How can a binder cover a greasy patch of protein while satisfying the positive charges around it? That is the problem posed by this site on MazF, a transcriptional modulator of the MazE/toxin system from Methanosarcinaceae. The structures and binding outcomes below are all computed, and none is measured.

Target sequence: MVHKGNIVIIPFPFTDNNNTKLRPAIAVSDQMRQDVILCQVTFRKPADNCAVWFSDSDLSEGALRQGSWIRVNKIFTMDSSNILKIIGTVHIKKQKEIQDKLLKLFL

Starting nanobody sequence: QVQLVESGGGLVQAGGSLRLSCAASGSISRFDFMGWYRQAPGKERELVAAIDNDGTIRYYADSVKGRFTISRDNAKNTVYLQMNSLKPEDTAVYYCAAYEGSTFREYWGQGTQVTVSS

The two are predicted to dock like this:
């Protein structure tokens, strides 16, 4: 079962040509029946200022060898059966930071 | 630096079997996942099967369940896709992929053609 703050690996057909690739994402909602709301995770800093940095020190579970960016404006719903693995969890302080940035998109 | 090399593709009649192999140039135990994708002409690349670093099977596409089996041999640094009861709809280029979760890096092979004739 997927919870807020879980870092997941998904098979995602993003908008970049016809390639489906394994991509990291982070859950910004708890699972709702079969559905979960995710935000895209990327290695490179986006230009749009809609991202939250995170690194290994932000994890309560799992490990990372490099930090990355959570893009709160790249939000989508996915059937949880398409999530291949939960590879980590960000701690509650980082979850709150993500939530605050996400909320600002609507204010 | 890791290279993935697929082999075992070819031409086979419907109802037949093929076994694809994906040999890695380094230890595959470091990857959180290894798996197989396929791309048919004019279609998007789709995930076919995925297996964890501990041998847990995480995914089969609905179109291949009961017919395809993914497995791994860490000693040989190889992942396999056993494809049984092949259908013309399984015709595609099959790509091996590996994912290292701690760096979010994805590694791809060059692909191997599978053609299933009716």
């Amino acid at each position: 079962m997927v919870h807020k703050g879980n870092i997941v690996i998904i098979p995602f057909p993003f908008t970049d040509n016809n390639n489906t690739k394994l991509r990291p994402a982070i859950a910004v909602s708890d699972q709702m029946r079969q559905d979960v709301i995710l935000c895209q995770v990327t290695f490179r800093k986006p230009a749009d200022n809609c991202a939250v940095w995170f690194s290994d020190s932000d994890l309560s579970e799992g490990a990372l060898r490099q930090g990355s960016w959570i893009r709160v404006n790249k939000i989508f719903t996915m059937d949880s059966s398409n999530i291949l693995k939960i590879i980590g969890t960000v701690h509650i302080k980082k979850q709150k930071e993500i939530q605050d940035k996400l909320l600002k998109l609507f204010l | 630096q890791v290279q993935l090399v697929e082999s075992g593709g070819g031409l086979v009649q419907a109802g037949g079997s093929l076994r694809l192999s994906c040999a890695a140039s380094g230890s595959i135990s470091r990857f959180d996942f290894m798996g197989w994708y396929r791309q048919a002409p004019g279609k998007e690349r789709e995930l076919v099967a995925a297996i964890d670093n501990d041998g847990t099977i995480r995914y089969y596409a609905d179109s291949v369940k009961g017919r395809f089996t993914i497995s791994r041999d860490n000693a040989k640094n190889t992942v396999y896709l056993q494809m049984n009861s092949l259908k013309p709809e399984d015709t595609a280029v099959y790509y091996c992929a590996a994912y290292e979760g701690s760096t979010f890096r994805e590694y791809w092979g060059q692909g191997t053609q599978v053609t299933v004739s009716s």

Residues are numbered sequentially along each chain, without an antibody numbering scheme. The target offers nonpolar Ile9, Pro11, Leu22 and Leu84 alongside charged Arg65 and Lys85. Every change is made in the binder, and each trial is compared with the reference, the best design so far.

Q: Does Y99A+E106T increase binding, decrease it or leave it unchanged?

A: Predicted binding decreases. In CDR3, Tyr99 rests against target Ile9 and Leu22, while Glu106 touches target Lys21 and Leu22 and hydrogen-bonds to the latter's backbone. The variant has no reliable docked arrangement. The shorter side chains probably cover less of this surface, but their effects cannot be separated.

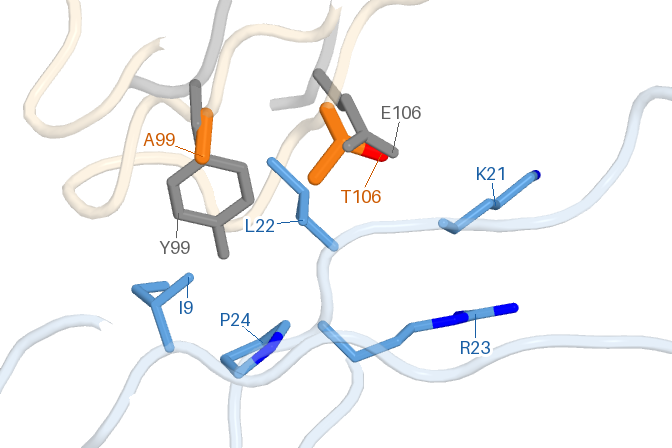
Y99A+E106T near target Ile9, Lys21 and Leu22, with old side chains gray, new ones orange and target residues blue. Dashes in these pictures mark polar contacts in a single prediction; the text counts only contacts that most of the models share.

Q: Hypothetically, would D32N make this a worse binder or a better one?

A: Worse, by prediction. Asp32 in CDR1 forms a salt bridge with target Lys85. Asparagine has a similar shape but no charge, and the complex becomes uncertain, suggesting that the negative charge helps in this design.

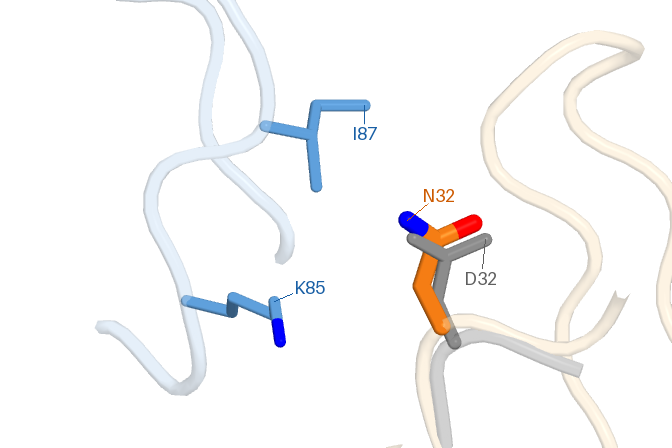
D32N beside target Lys85 and Ile87.

Q: Is I57K harmful or helpful?

A: Helpful, the prediction says. Ile57 in CDR2 has no lasting contact, whereas lysine lies against target Leu84, plausibly thanks to its longer reach. The framework contacts also shift: Glu44 hydrogen-bonds to target Asn19, and Leu47 replaces Arg45 in bonding to target Thr20. Binder Glu106 loses its Lys21 contact and its bond to Leu22. I57K enters the reference.

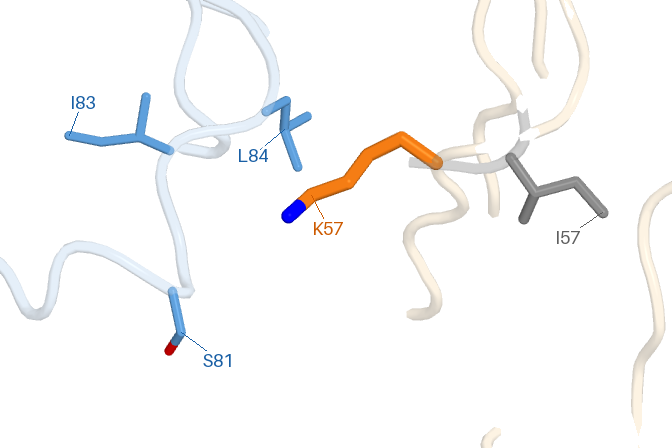
I57K near target Ser81, Ile83 and Leu84.

Q: Should I expect Y59Q to leave binding intact or change it?

A: Expect a large change for the worse. The ring of Tyr59 in CDR2 lies against target Pro11 and Leu84. With glutamine, the binder cannot be placed with confidence. A flexible, polar side chain is probably a poor cover for these nonpolar residues.

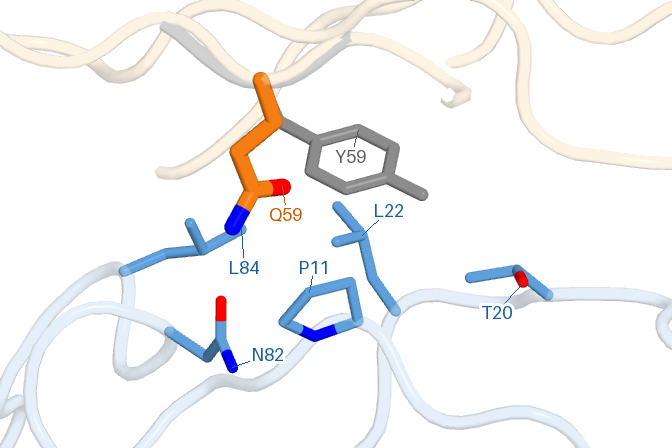
Y59Q, laid onto the earlier design's pose, near target Pro11 and Leu84.

Q: What binding outcome is expected from S102A+T103S?

A: Likely comparable to the reference. In CDR3, Ala102 keeps serine's backbone-to-backbone hydrogen bond with target Arg65, though their other contact fades. Thr103 leans on that arginine and makes a backbone hydrogen bond with target Gln66, while Ser103 only grazes them. The surviving bond may be enough to hold the loop. The reference stays.

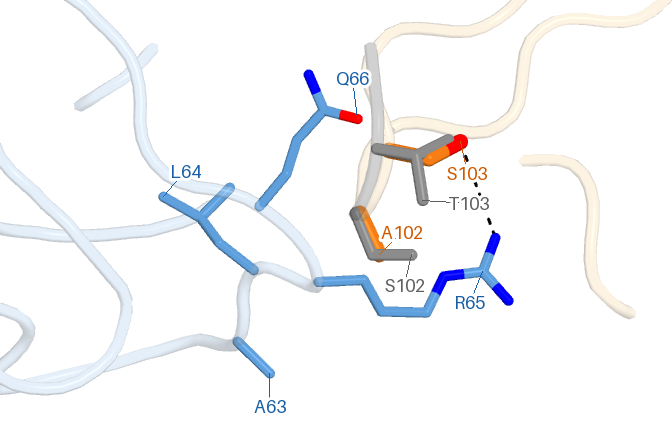
S102A+T103S along target Leu64, Arg65 and Gln66.

Q: Does Y59W raise binding, lower it or leave it unchanged?

A: Predicted binding is about unchanged. Tryptophan covers target Pro11 and Leu84 as tyrosine does and adds a hydrogen bond to target Asn82. The larger ring fits, but the extra bond brings no evident gain, so Tyr59 remains.

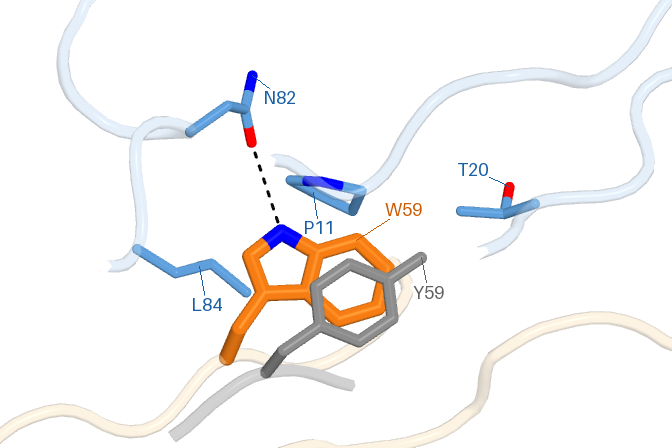
Y59W among target Pro11, Asn82 and Leu84.

Q: Would F33E+Y59F make the binder worse or better?

A: Far worse, as modelled, with no dependable pose. Phe33 in CDR1 sits against target Leu22, Leu84 and Lys85, and glutamate would put a charge beside the leucines. That looks costlier than removing the hydroxyl of binder Tyr59, though this trial alone cannot assign the loss.

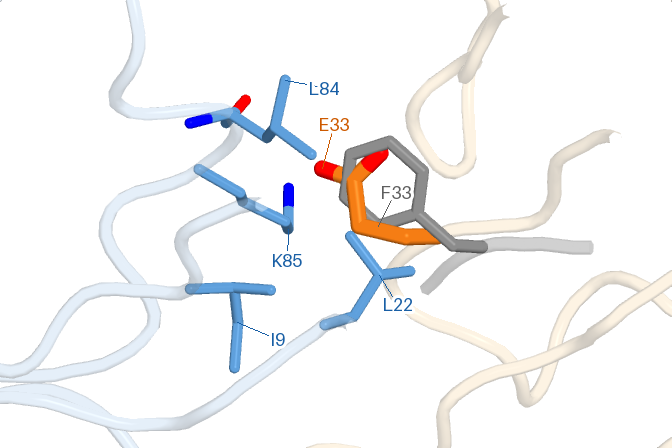
F33E near target Ile9, Leu22, Leu84 and Lys85.

Q: Is Y59F on its own harmful or helpful?

A: Neither, by prediction, and it is not kept. Phenylalanine preserves the contacts with target Pro11 and Leu84, although binder Glu44 loses its bond to target Asn19. The ring seems to matter more than the hydroxyl, which points to F33E as the source of the previous loss.

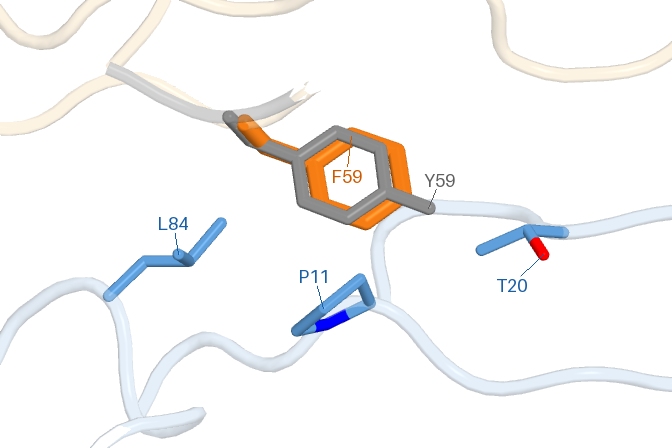
Y59F beside target Pro11, Thr20 and Leu84.

Q: Should I expect T103S alone to preserve binding or alter it?

A: Expect it to stay roughly intact. Serine still touches target Arg65, but the bond to target Gln66 disappears, as does the contact between binder Phe104 and target Ile87. Threonine's methyl group appears dispensable, yet removing it gains nothing, so Thr103 stays.

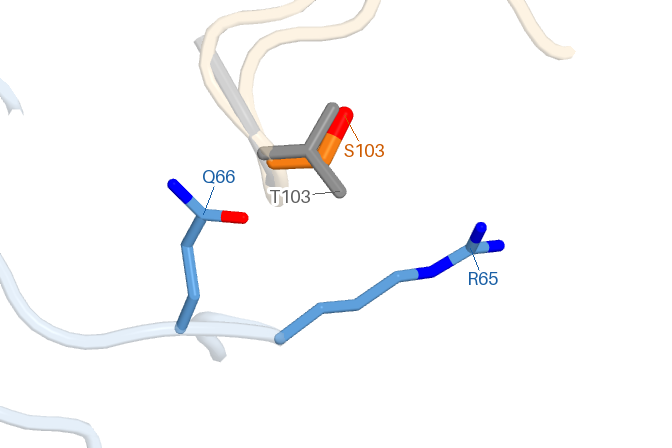
T103S next to target Arg65 and Gln66.

Q: How is S102G expected to bind relative to the reference?

A: Binding is likely impaired, and the binder's placement becomes doubtful. Glycine could in principle make the same backbone bond to target Arg65 as Ser102. Since alanine is tolerated here, the likelier problem is glycine's flexibility, which may loosen the loop.

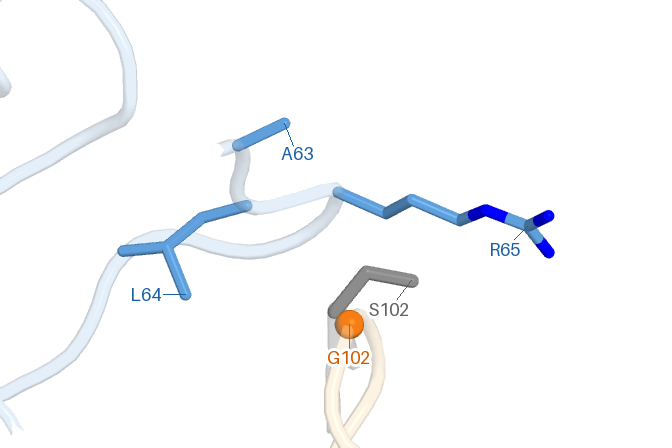
S102G near target Ala63, Leu64 and Arg65.

Q: Is binding increased, decreased or unchanged with S102E?

A: About unchanged, by prediction. Glutamate retains both the backbone bond and the close contact with target Arg65, but forms no salt bridge despite the opposite charge. Binder Phe104 also loses touch with target Ile7 and Ile87. The change is not adopted.

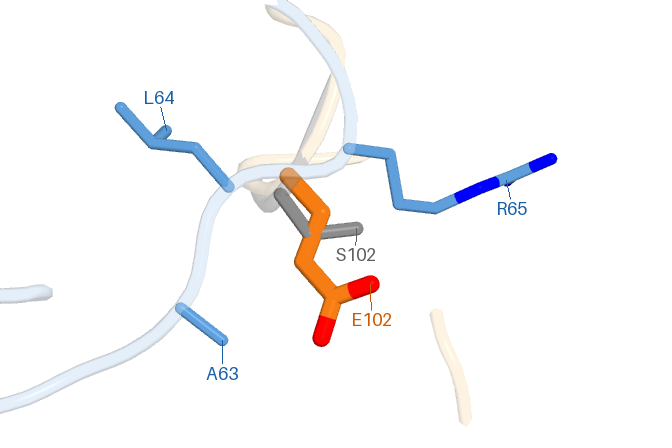
S102E beside target Leu64 and Arg65.

Q: Hypothetically, would R105M worsen binding or improve it?

A: It is predicted to worsen it. Arg105 in CDR3 only brushes target Phe43 and Gln66, yet the methionine variant has no well-defined pose. Such faint contacts do not explain the loss.

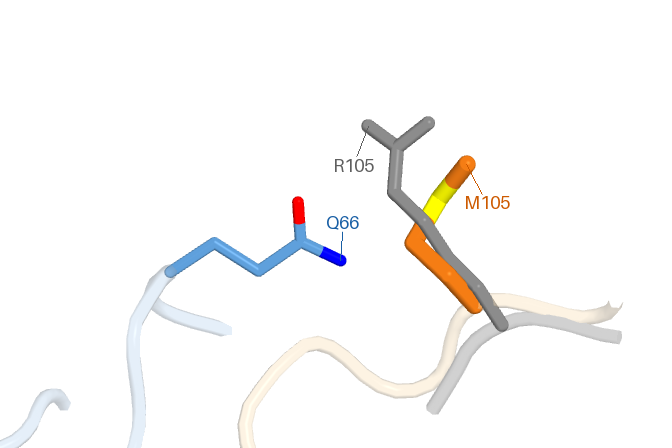
R105M near target Gln66.

Q: Does F33W harm or help?

A: It is predicted to do great harm. Tryptophan is nonpolar like Phe33 but bulkier, and no convincing complex emerges. The space against target Leu22, Leu84 and Lys85 may be too tight for it.

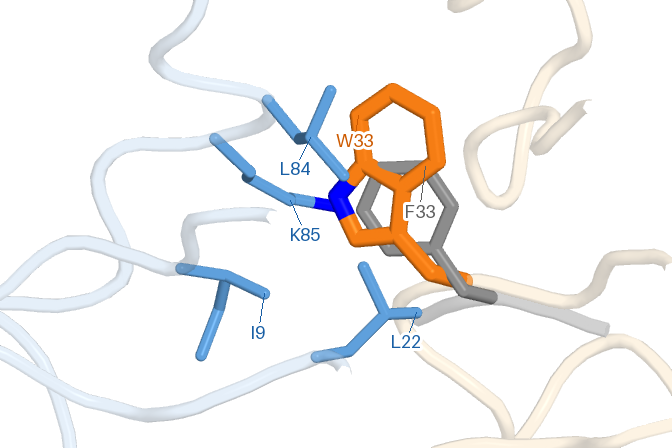
F33W among target Ile9, Leu22, Leu84 and Lys85.

Q: Should I expect Y99F+S102T to leave binding as it is or change it?

A: Expect a change for the better. Phe99 keeps tyrosine's contacts with target Ile9 and Leu22 and adds Pro24, a nonpolar setting that suits a ring without a hydroxyl. Thr102 keeps the backbone bond to target Arg65, adds a further hydrogen bond to it and touches target Leu64. Binder Asp32 loses its salt bridge to target Lys85, so that pairing is evidently not essential. Both changes enter the reference, and neither can be credited alone.

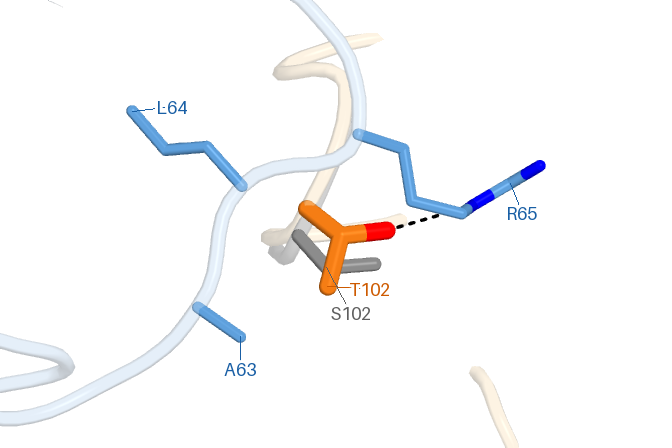
S102T alongside target Ala63, Leu64 and Arg65.

Q: What is the expected outcome of F33V?

A: Likely much improved relative to the reference. Valine retains Phe33's contacts with target Ile9, Leu22 and Leu84 but leaves Lys85, which now forms a salt bridge with binder Asp54. Binder Asp32 gains contact with target Ile87 and binder Leu47 with target Lys21, while Thr102 slips away from target Leu64. A compact nonpolar side chain seems to let the surfaces settle together, consistent with the losses from tryptophan and glutamate. F33V is carried forward.

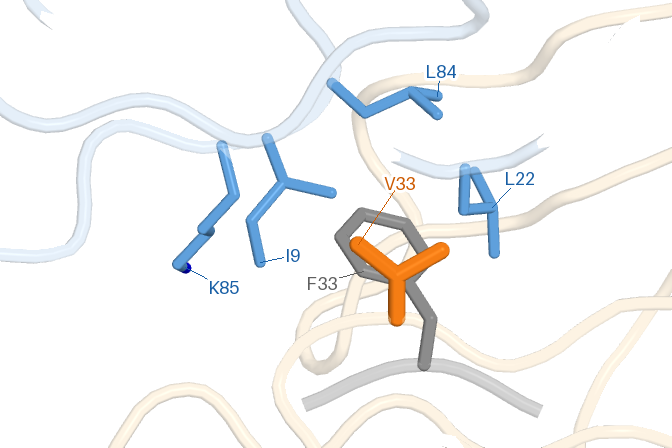
F33V facing target Ile9, Leu22, Leu84 and Lys85.

Q: Does D32E+E100W strengthen binding, weaken it or leave it unchanged?

A: Predicted binding weakens. Glu32 keeps aspartate's contacts with target Ile9 and Ile87 and reaches Lys85, but in CDR3 Trp100 merely skims target Arg65, where Glu100 forms a salt bridge. Binder Glu44 gains a bond to target Asn17, while binder Tyr59 and Glu106 lose target Leu84 and Leu22, respectively. The missing salt bridge is a plausible cause, though neither change is tested alone.

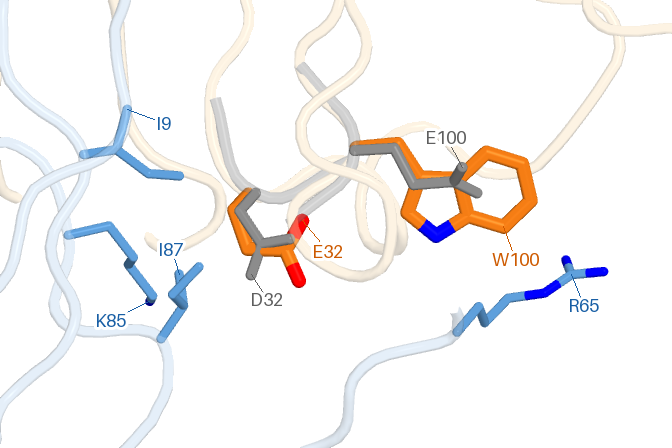
D32E+E100W near target Ile9, Arg65, Lys85 and Ile87.

Q: Would T103W make the binder worse or better?

A: Worse, by prediction. Tryptophan lies against target Arg65 and Gln66 but lacks threonine's bond to Gln66. Binder Glu100 loses its salt bridge to Arg65, and binder Glu106 its contact with target Leu22. Since serine is tolerated without the Gln66 bond, bulk disturbing the loop is the likelier explanation.

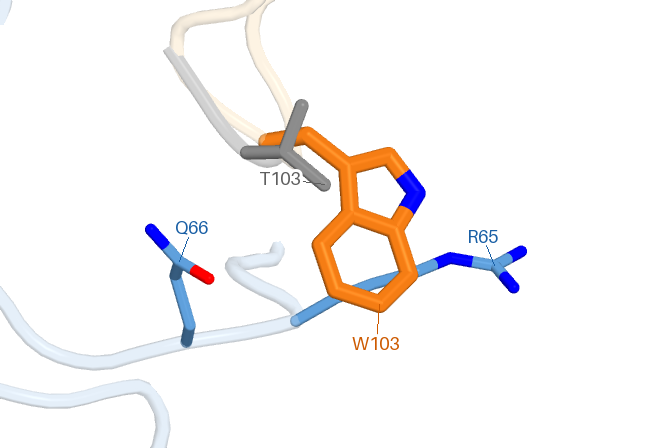
T103W against target Arg65 and Gln66.

The best design overall carries F33V+I57K+Y99F+S102T. It is predicted to bind far better than the start, with a confidently modelled interface.

Final sequence: QVQLVESGGGLVQAGGSLRLSCAASGSISRFDVMGWYRQAPGKERELVAAIDNDGTKRYYADSVKGRFTISRDNAKNTVYLQMNSLKPEDTAVYYCAAFEGTTFREYWGQGTQVTVSS

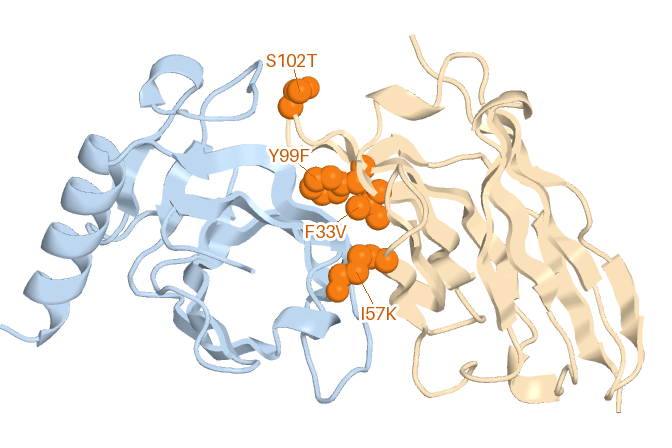
The final complex, with the target pale blue, the binder pale orange and side chains that differ from the start as orange spheres.

For the nonpolar patch of target Ile9, Pro11, Leu22 and Leu84, the predictions favor compact valine at binder position 33 and aromatic rings at 59 and 99. Binder Phe104, never varied, nestles among target Ile7, Pro24, Val41, Phe54, Leu64, Ser68 and Ile87. Lysine is favored at binder position 57, where it ends up touching target Leu84 and bonding to the backbone of Ser81.

At the charged rim, the favored design pairs binder Asp54 with target Lys85 and binder Glu100 with target Arg65. Binder position 102 bonds to Arg65 through its backbone and accepts several side chains, while 103 suits small threonine or serine. The predictions argue against bulk or negative charge at binder position 33, glutamine at 59, glycine at 102 and tryptophan at 103, and they favor keeping Asp32 and Arg105.